Designing a minibinder against THEM4

The target is the acyl-coenzyme A thioesterase THEM4 from Chloroflexota, possibly a single domain of it.

Target sequence: MREKIREHGSCFVCGKANPNSIGVEWYLDDDKKIEANFIFTIHHQGPPGYVHGGASAAVLDEAMGLAIWQAGYHAVTVNLMIDYRKPVPLGEPILIRGAMSGKAKRRIETSGEILLPDRSVAVFAKGIYVEGAHFLDQDAIQNFESKNG

Starting binder: MKWKVKRRKVNMESLLEELGAKSEIVVVLQAYDEKGNLLYAGLLYYDKDDNVVVNFPREGIEIKKKSVKEVLKELEKYFGKVPPSEEVEKKLNE

Co-folded model of the target and the binder:
């Protein structure tokens, strides 16, 4: 059974308090992997009829970052590699996934993908995240993770 | 606003499980403005209890009723205009 993950306030990808958010609702499966189904519309169009590559990257970054945070680590994105294999169409159901793939000291590696309805991988990602970045402290992390009531 | 209605076979078990879908067959509902911009997109399908469900993930809309006509009547409250129920039923039951 998949568990729904709490949205992050004003987050660009999942925040319900942000009217300009993409609006993805994330789930955590039994293997600590992050998943979401979604359908993009005109709000995130790049080429006519297709999703902007940046929007694909944003949802993949969020999925991979959430996998880290759900595993108990607080880290920030320091590198994203995005492999655009197929265009992602607007108006079609897609599956977005992210997971940790490894950790060495403060460096955390992740992978992510966007699947089309035929199960093919349209976009693949690898991410590198670093724990304890100098510009984040525990109060800022706690406030970011808190639900605004 | 103009609606397009498309039948799709979804080959993603995780998506079908999340939806509670009876089978891999879904109907994709797409609303375009007069300039051809895709404003809204959602899925309509049978669940495992043979109810008709419509889900618009970005808008957070989920409606479950006994028939396509009932679902679309409720959906009309959100969008003002909906696709014809006969077209949706045809695609759903093709």
């Amino acid at each position: 059974m998949r568990e729904k993950i709490r949205e992050h306030g004003s987050c660009f990808v999942c925040g319900k308090a942000n009217p300009n958010s993409i609006g993805v609702e994330w789930y955590l499966d039994d293997d600590k992997k992050i998943e979401a189904n979604f359908i993009f519309t005109i709000h995130h169009q790049g080429p006519p009829g297709y999703v902007h590559g940046g929007a694909s990257a944003a949802v993949l970054d969020e999925a991979m970052g959430l996998a880290i945070w759900q595993a108990g680590y607080h880290a920030v994105t320091v590198n994203l590699m995005i492999d655009y294999r197929k265009p992602v169409p607007l108006g079609e159901p897609i599956l977005i996934r992210g997971a940790m793939s490894g950790k060495a000291k403060r460096r955390i590696e992740t992978s992510g993908e966007i699947l089309l309805p035929d199960r093919s991988v349209a976009v693949f990602a690898k991410g590198i995240y670093v724990e304890g970045a100098h510009f984040l402290d525990q109060d800022a992390i706690q406030n970011f993770e808190s639900k605004n009531g | 606003m103009k609606w397009k209605v498309k039948r799709r076979k979804v080959n993603m078990e995780s998506l079908l499980e999340e939806l509670g879908a009876k089978s891999e067959i879904v109907v994709v509902l797409q609303a375009y403005d007069e300039k051809g911009n895709l404003l809204y997109a959602g899925l309509l399908y049978y669940d495992k209890d043979d109810n008709v469900v419509v889900n618009f993930p970005r808008e957070g809309i989920e409606i479950k009723k006994k028939s396509v006509k009932e679902v679309l009547k409720e959906l009309e409250k959100y969008f003002g205009k909906v696709p014809p129920s006969e077209e949706v039923e045809k695609k759903l039951n093709e």

All structures and binding outcomes here are computed predictions, not measurements.

The starting binder is the first reference, the best design so far against which a variant is judged. Its loop residue L38 touches target L90 and shares a backbone hydrogen bond with target I42, while R58, also in a loop, hydrogen-bonds to target H43. What does L38Q+R58A do?

Result: The variant is predicted to bind much more weakly and is discarded. No reliable bound arrangement emerges. Lost nonpolar contact at 38 or the shortened side chain at 58 could be responsible.

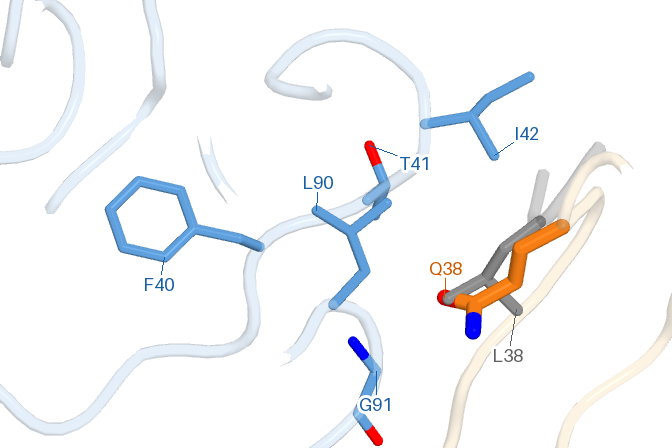
L38Q near target I42 and L90, with the old side chain in gray, the new one in orange and target residues in blue. Only one of the repeated predictions is pictured each time, with dashes for its possible hydrogen bonds; the discussion ignores those that don't recur across predictions.

Binder M12, in a loop, lies against target I94, L95, L115, L116 and P117. How does M12F fare?

Result: Predicted binding is much tighter, and this variant becomes the reference. F12 keeps those neighbors and adds target R119. Binder V10 now meets target P93, and binder S14 reaches target R2 and N37, though binder P57 leaves target I39. A broad, rigid ring probably fills this hydrophobic site better than flexible methionine.

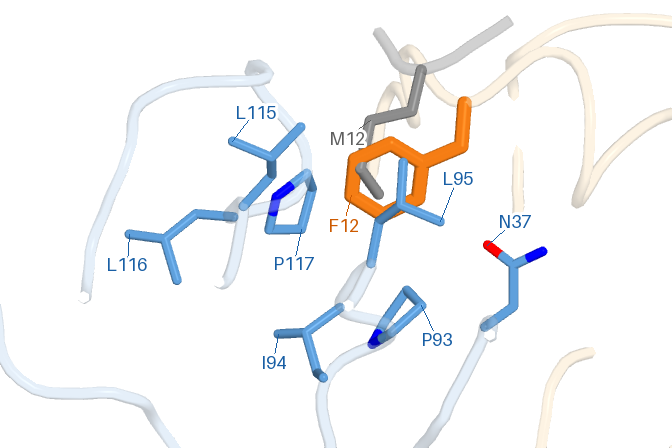
M12F among target I94, L95, L115, L116 and P117.

With binder F12 seated among those mostly nonpolar residues, what happens when F12Y adds a hydroxyl to the ring?

Result: The variant is predicted to bind much more weakly, so F12 stays. Y12 hydrogen-bonds to the backbone of target L115 and L116 but no longer nestles against L115 or R119, and binder N11 loses its backbone hydrogen bond with target P117. Accommodating the hydroxyl seems to shift the loop at a cost the new bonds do not repay.

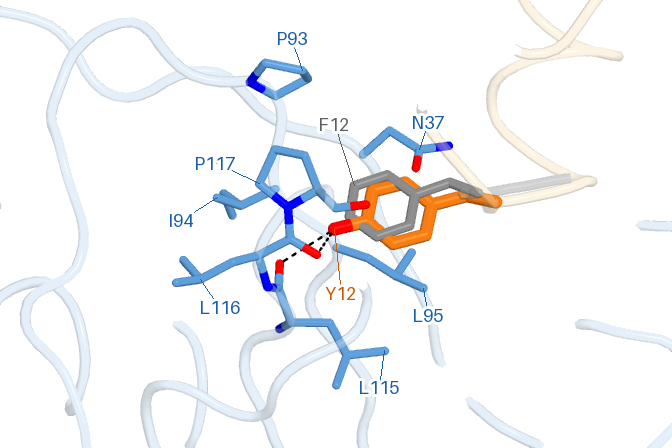
F12Y beside target L95, L115, L116 and P117.

L15, in the binder's first helix, rests against target N37. Given that polar neighbor, what is the effect of L15Q?

Result: Much weaker binding is predicted, and the replacement is dropped. Q15 still touches target N37, but hydrogen bonds from binder S14 to that residue and from binder N11 to target P117 disappear. Leucine may help seat the helix and adjoining loop in a way glutamine cannot.

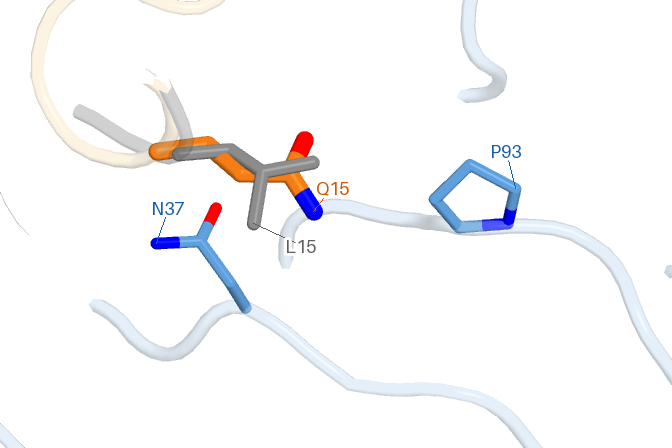
L15Q near target N37 and P93.

V28, on the binder's second strand, only grazes target G91, E92 and P93. What follows from V28K?

Result: This variant is predicted to bind much more weakly and is set aside. K28 forms a salt bridge with target E92, but binder K6 and R8 lose theirs to the same residue, and binder V10 leaves target P93. The lysine apparently competes for a charge that already has partners.

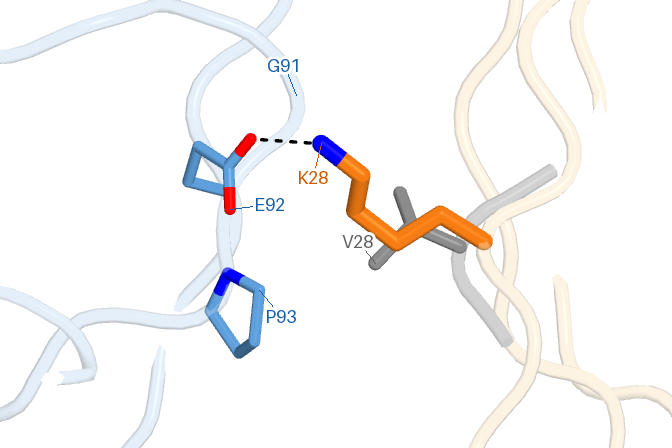
V28K next to target G91, E92 and P93.

Binder L15, against target N37, can also be changed without adding polarity. How does L15V compare?

Result: The prediction is for much weaker binding, with no dependable placement on the target, so L15 remains. Valine is shorter and branches next to the backbone, which may compromise both its reach and the helix.

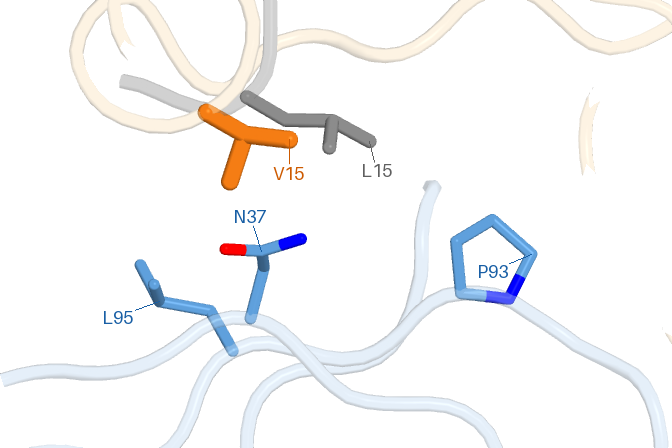
L15V with target N37, P93 and L95.

In the reference, the binder's loop residue R58 leans against target H43. What does R58M change?

Result: Predicted binding is about the same, and the reference stands. M58 lies against target T41 instead, and binder V10 loses touch with target P93. The positive charge looks dispensable, at least when a long side chain remains. This casts some suspicion on L38Q in the first variant, although alanine at 58 is not tested alone.

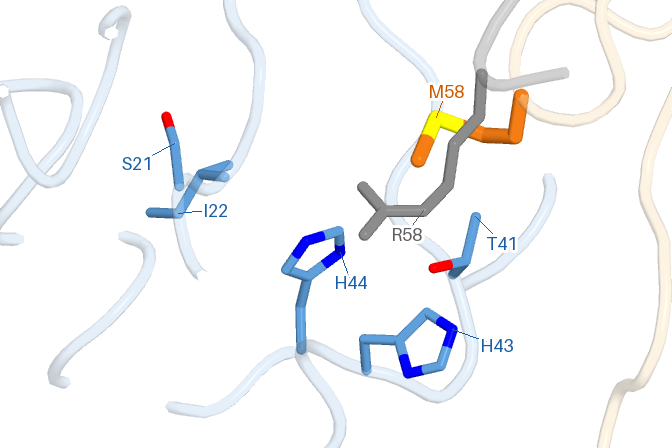
R58M near target T41 and H43.

Suppose binder L15, the helix residue touching target N37, is enlarged. What comes of L15W?

Result: The variant is predicted to bind more weakly and is not kept. W15 touches target P93 as well as N37, and binder E18 gains contact with target Y27. However, binder S14 and E18 both lose their hydrogen bonds to target N37. The bulky ring plausibly nudges the helix out of position.

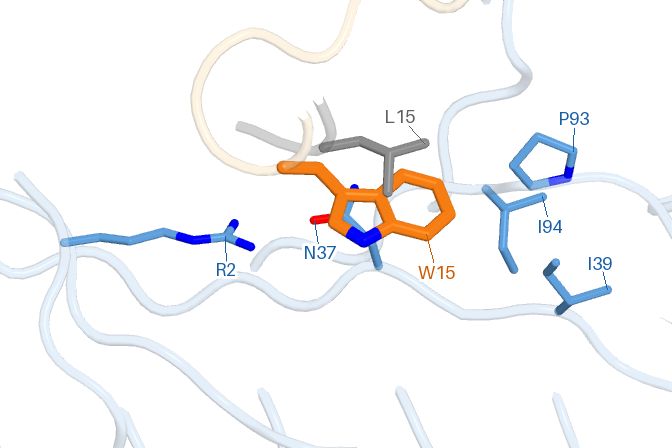
L15W beside target N37 and P93.

Binder F12 occupies the site around target L95 and L115, and binder L38 touches target L90 from another loop. What is the outcome of F12V+L38E?

Result: Binding is predicted to be much weaker, and no trustworthy complex is obtained. Neither replacement is retained. Valine could leave the hydrophobic site underfilled, and glutamate brings a charge next to a leucine, but their effects cannot be separated.

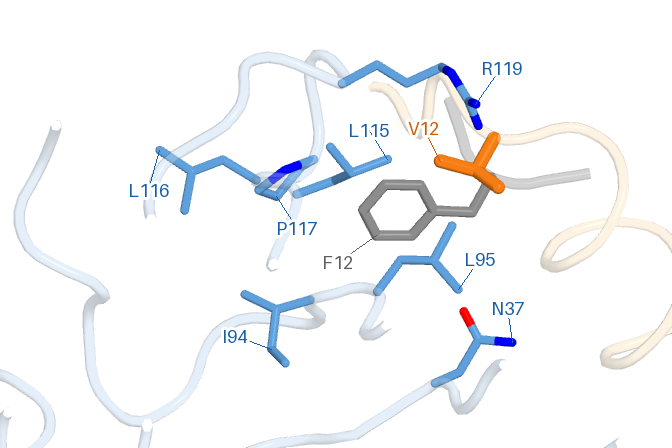
F12V laid onto the reference's pose, with target I94, L95, L115 and P117.

The binder's loop residue N11 makes backbone hydrogen bonds with target P117 and R119 and also lies against R119. Binder L43, on the third strand, contacts target I39 and P93. How does N11E+L43W perform?

Result: The pair is predicted to bind much more weakly and is rejected, with its position on the target left uncertain. Tryptophan may be too large for the space at 43, but this variant alone cannot clear or implicate either replacement.

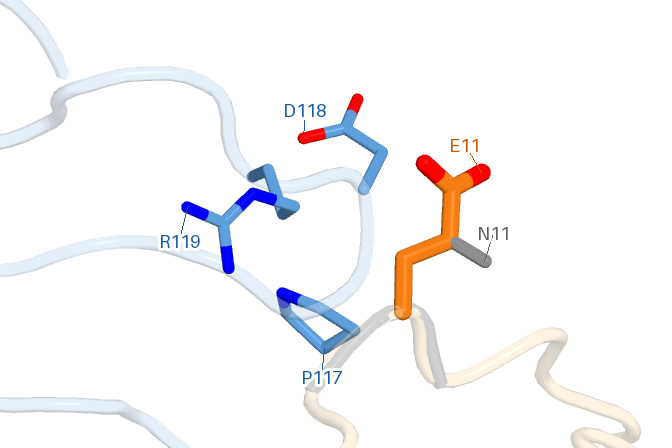
N11E alongside target P117, D118 and R119.

Besides its nonpolar neighbors, binder F12 touches the positively charged target R119. What does F12D bring?

Result: The variant is expected to bind much more weakly, and no convincing bound structure appears. F12 stays. Placing a small, charged side chain among leucines and isoleucine probably costs more than any attraction to arginine returns.

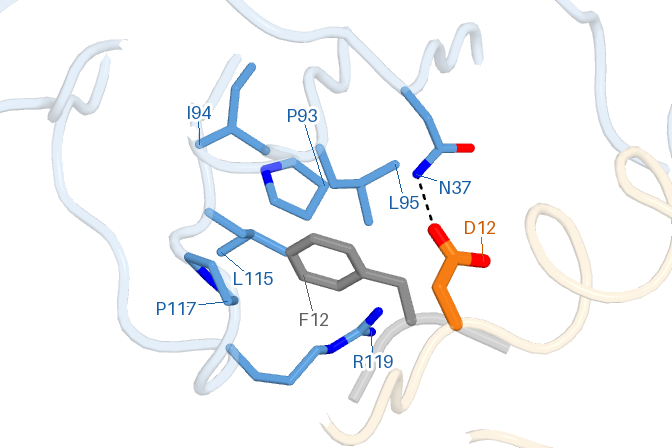
F12D amid target I94, L95, L115 and R119.

Binder F12 spans the site from target I94 to R119, while binder L15 meets target N37. What happens with F12I+L15S?

Result: Predicted binding is much weaker, and the reference is unchanged. I12 retains only target R119. S15 hydrogen-bonds to target N37, but binder S14 stops doing so, and binder K6 loses its salt bridge to target E92. Isoleucine seems unable to reach the hydrophobic surface, though serine may share the blame.

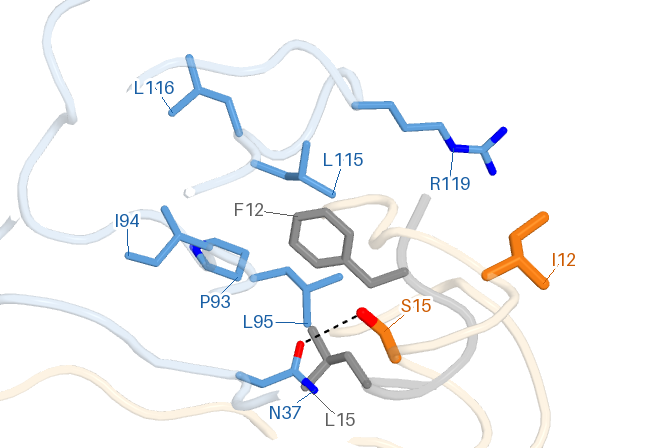
F12I+L15S with target N37, L95, L115 and R119.

What if the ring of binder F12, lying against target I94, L95 and their neighbors, is exchanged through F12T alone?

Result: The variant is predicted to bind much more weakly and is discarded. T12 touches only target L95, and binder S14 loses its hydrogen bond to target E35. As with the other small replacements here, the likely problem is an underfilled site.

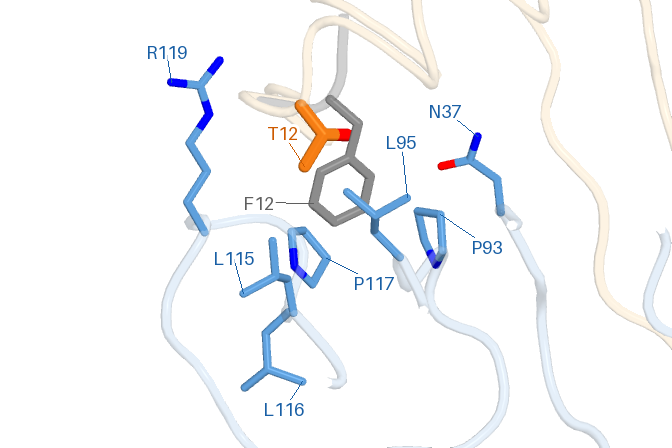
F12T near target L95, L115 and P117.

Binder L15 and E18 both contact target N37 from the first helix. E18 hydrogen-bonds to it and also forms a salt bridge with target R2. Where does L15I+E18V lead?

Result: Much weaker binding is predicted, so both original residues stay. I15 touches target N37 and L95, while V18 touches target R2 and Y27 but cannot make glutamate's polar bonds. Those losses may matter, and both new side chains are less suited to a helix. Neither replacement is isolated.

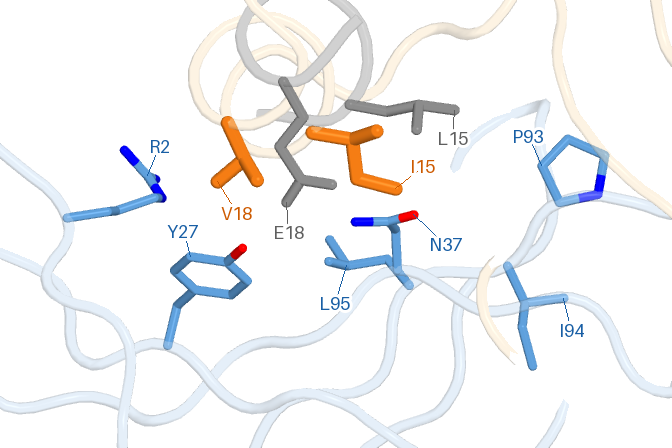
L15I+E18V among target R2, Y27, N37 and L95.

Binder N11 holds target P117 and R119 through its backbone, whereas binder D47, on the third strand, has no lasting contact with the target. What does N11E+D47N do?

Result: This variant is predicted to bind more tightly and becomes the reference. E11 preserves the backbone bonds and lies against target D118 as well as R119. N47 remains out of contact. Glutamate might benefit from the nearby arginine, but no salt bridge is seen, and the contacts do not establish which replacement helps. Since E11 is tolerated here, L43W is the likelier cause of the earlier N11E+L43W loss.

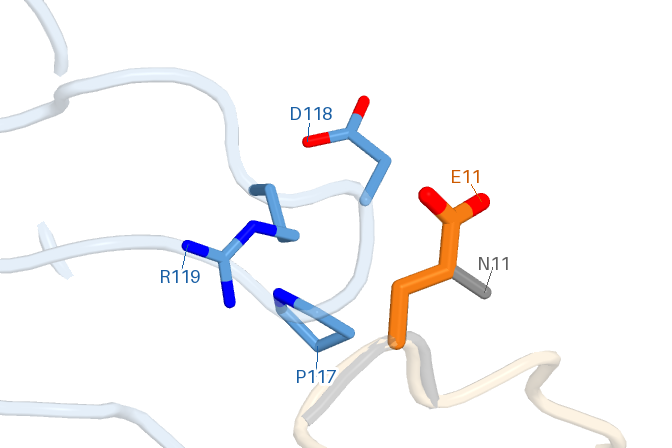
N11E next to target P117, D118 and R119.

Binder V26 and L39, on the second and third strands, make no persistent contact with the target. What is the effect of V26I+L39I?

Result: Predicted binding is essentially unchanged, and the reference is kept. Neither isoleucine engages the target, as might be expected of conservative replacements outside the interface.

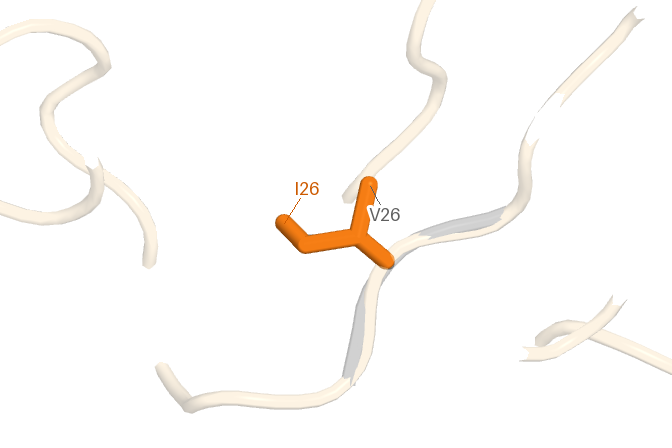
V26I, with no target residue close enough to be drawn.

The best design overall carries N11E+M12F+D47N. It has a confidently modelled interface and is predicted to bind much more tightly than the starting binder.

Final binder: MKWKVKRRKVEFESLLEELGAKSEIVVVLQAYDEKGNLLYAGLLYYNKDDNVVVNFPREGIEIKKKSVKEVLKELEKYFGKVPPSEEVEKKLNE

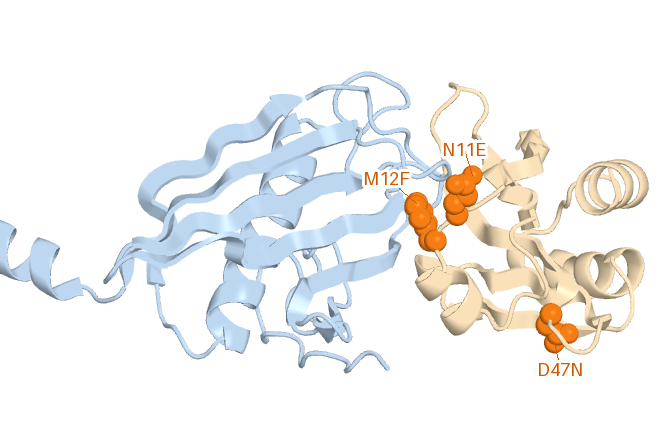
The final complex, with the target in pale blue, the binder in pale orange and side chains that differ from the start as orange spheres.

Against this target, the predictions favor above all phenylalanine at binder position 12, filling the site formed by target I94, L95, L115, L116 and P117. Methionine serves less well, and tyrosine and small or charged side chains are best avoided. Beside it, position 11 supplies backbone hydrogen bonds to target P117 and R119, with glutamate favored in combination with binder N47.

In the binder's first helix, the predictions prefer leucine at 15 to every alternative tried, with S14 and E18 providing polar bonds to target E35, N37 and R2. Binder K6 and R8 pair with target E92, and a competing lysine at 28 is disfavored. Keeping binder L38 against target L90 and binder L43 against target I39 and P93 looks prudent, although that evidence comes only from paired replacements. Binder position 58 accepts arginine or methionine. Throughout, the predictions disfavor a new hydrogen bond or salt bridge that comes at the expense of the existing fit.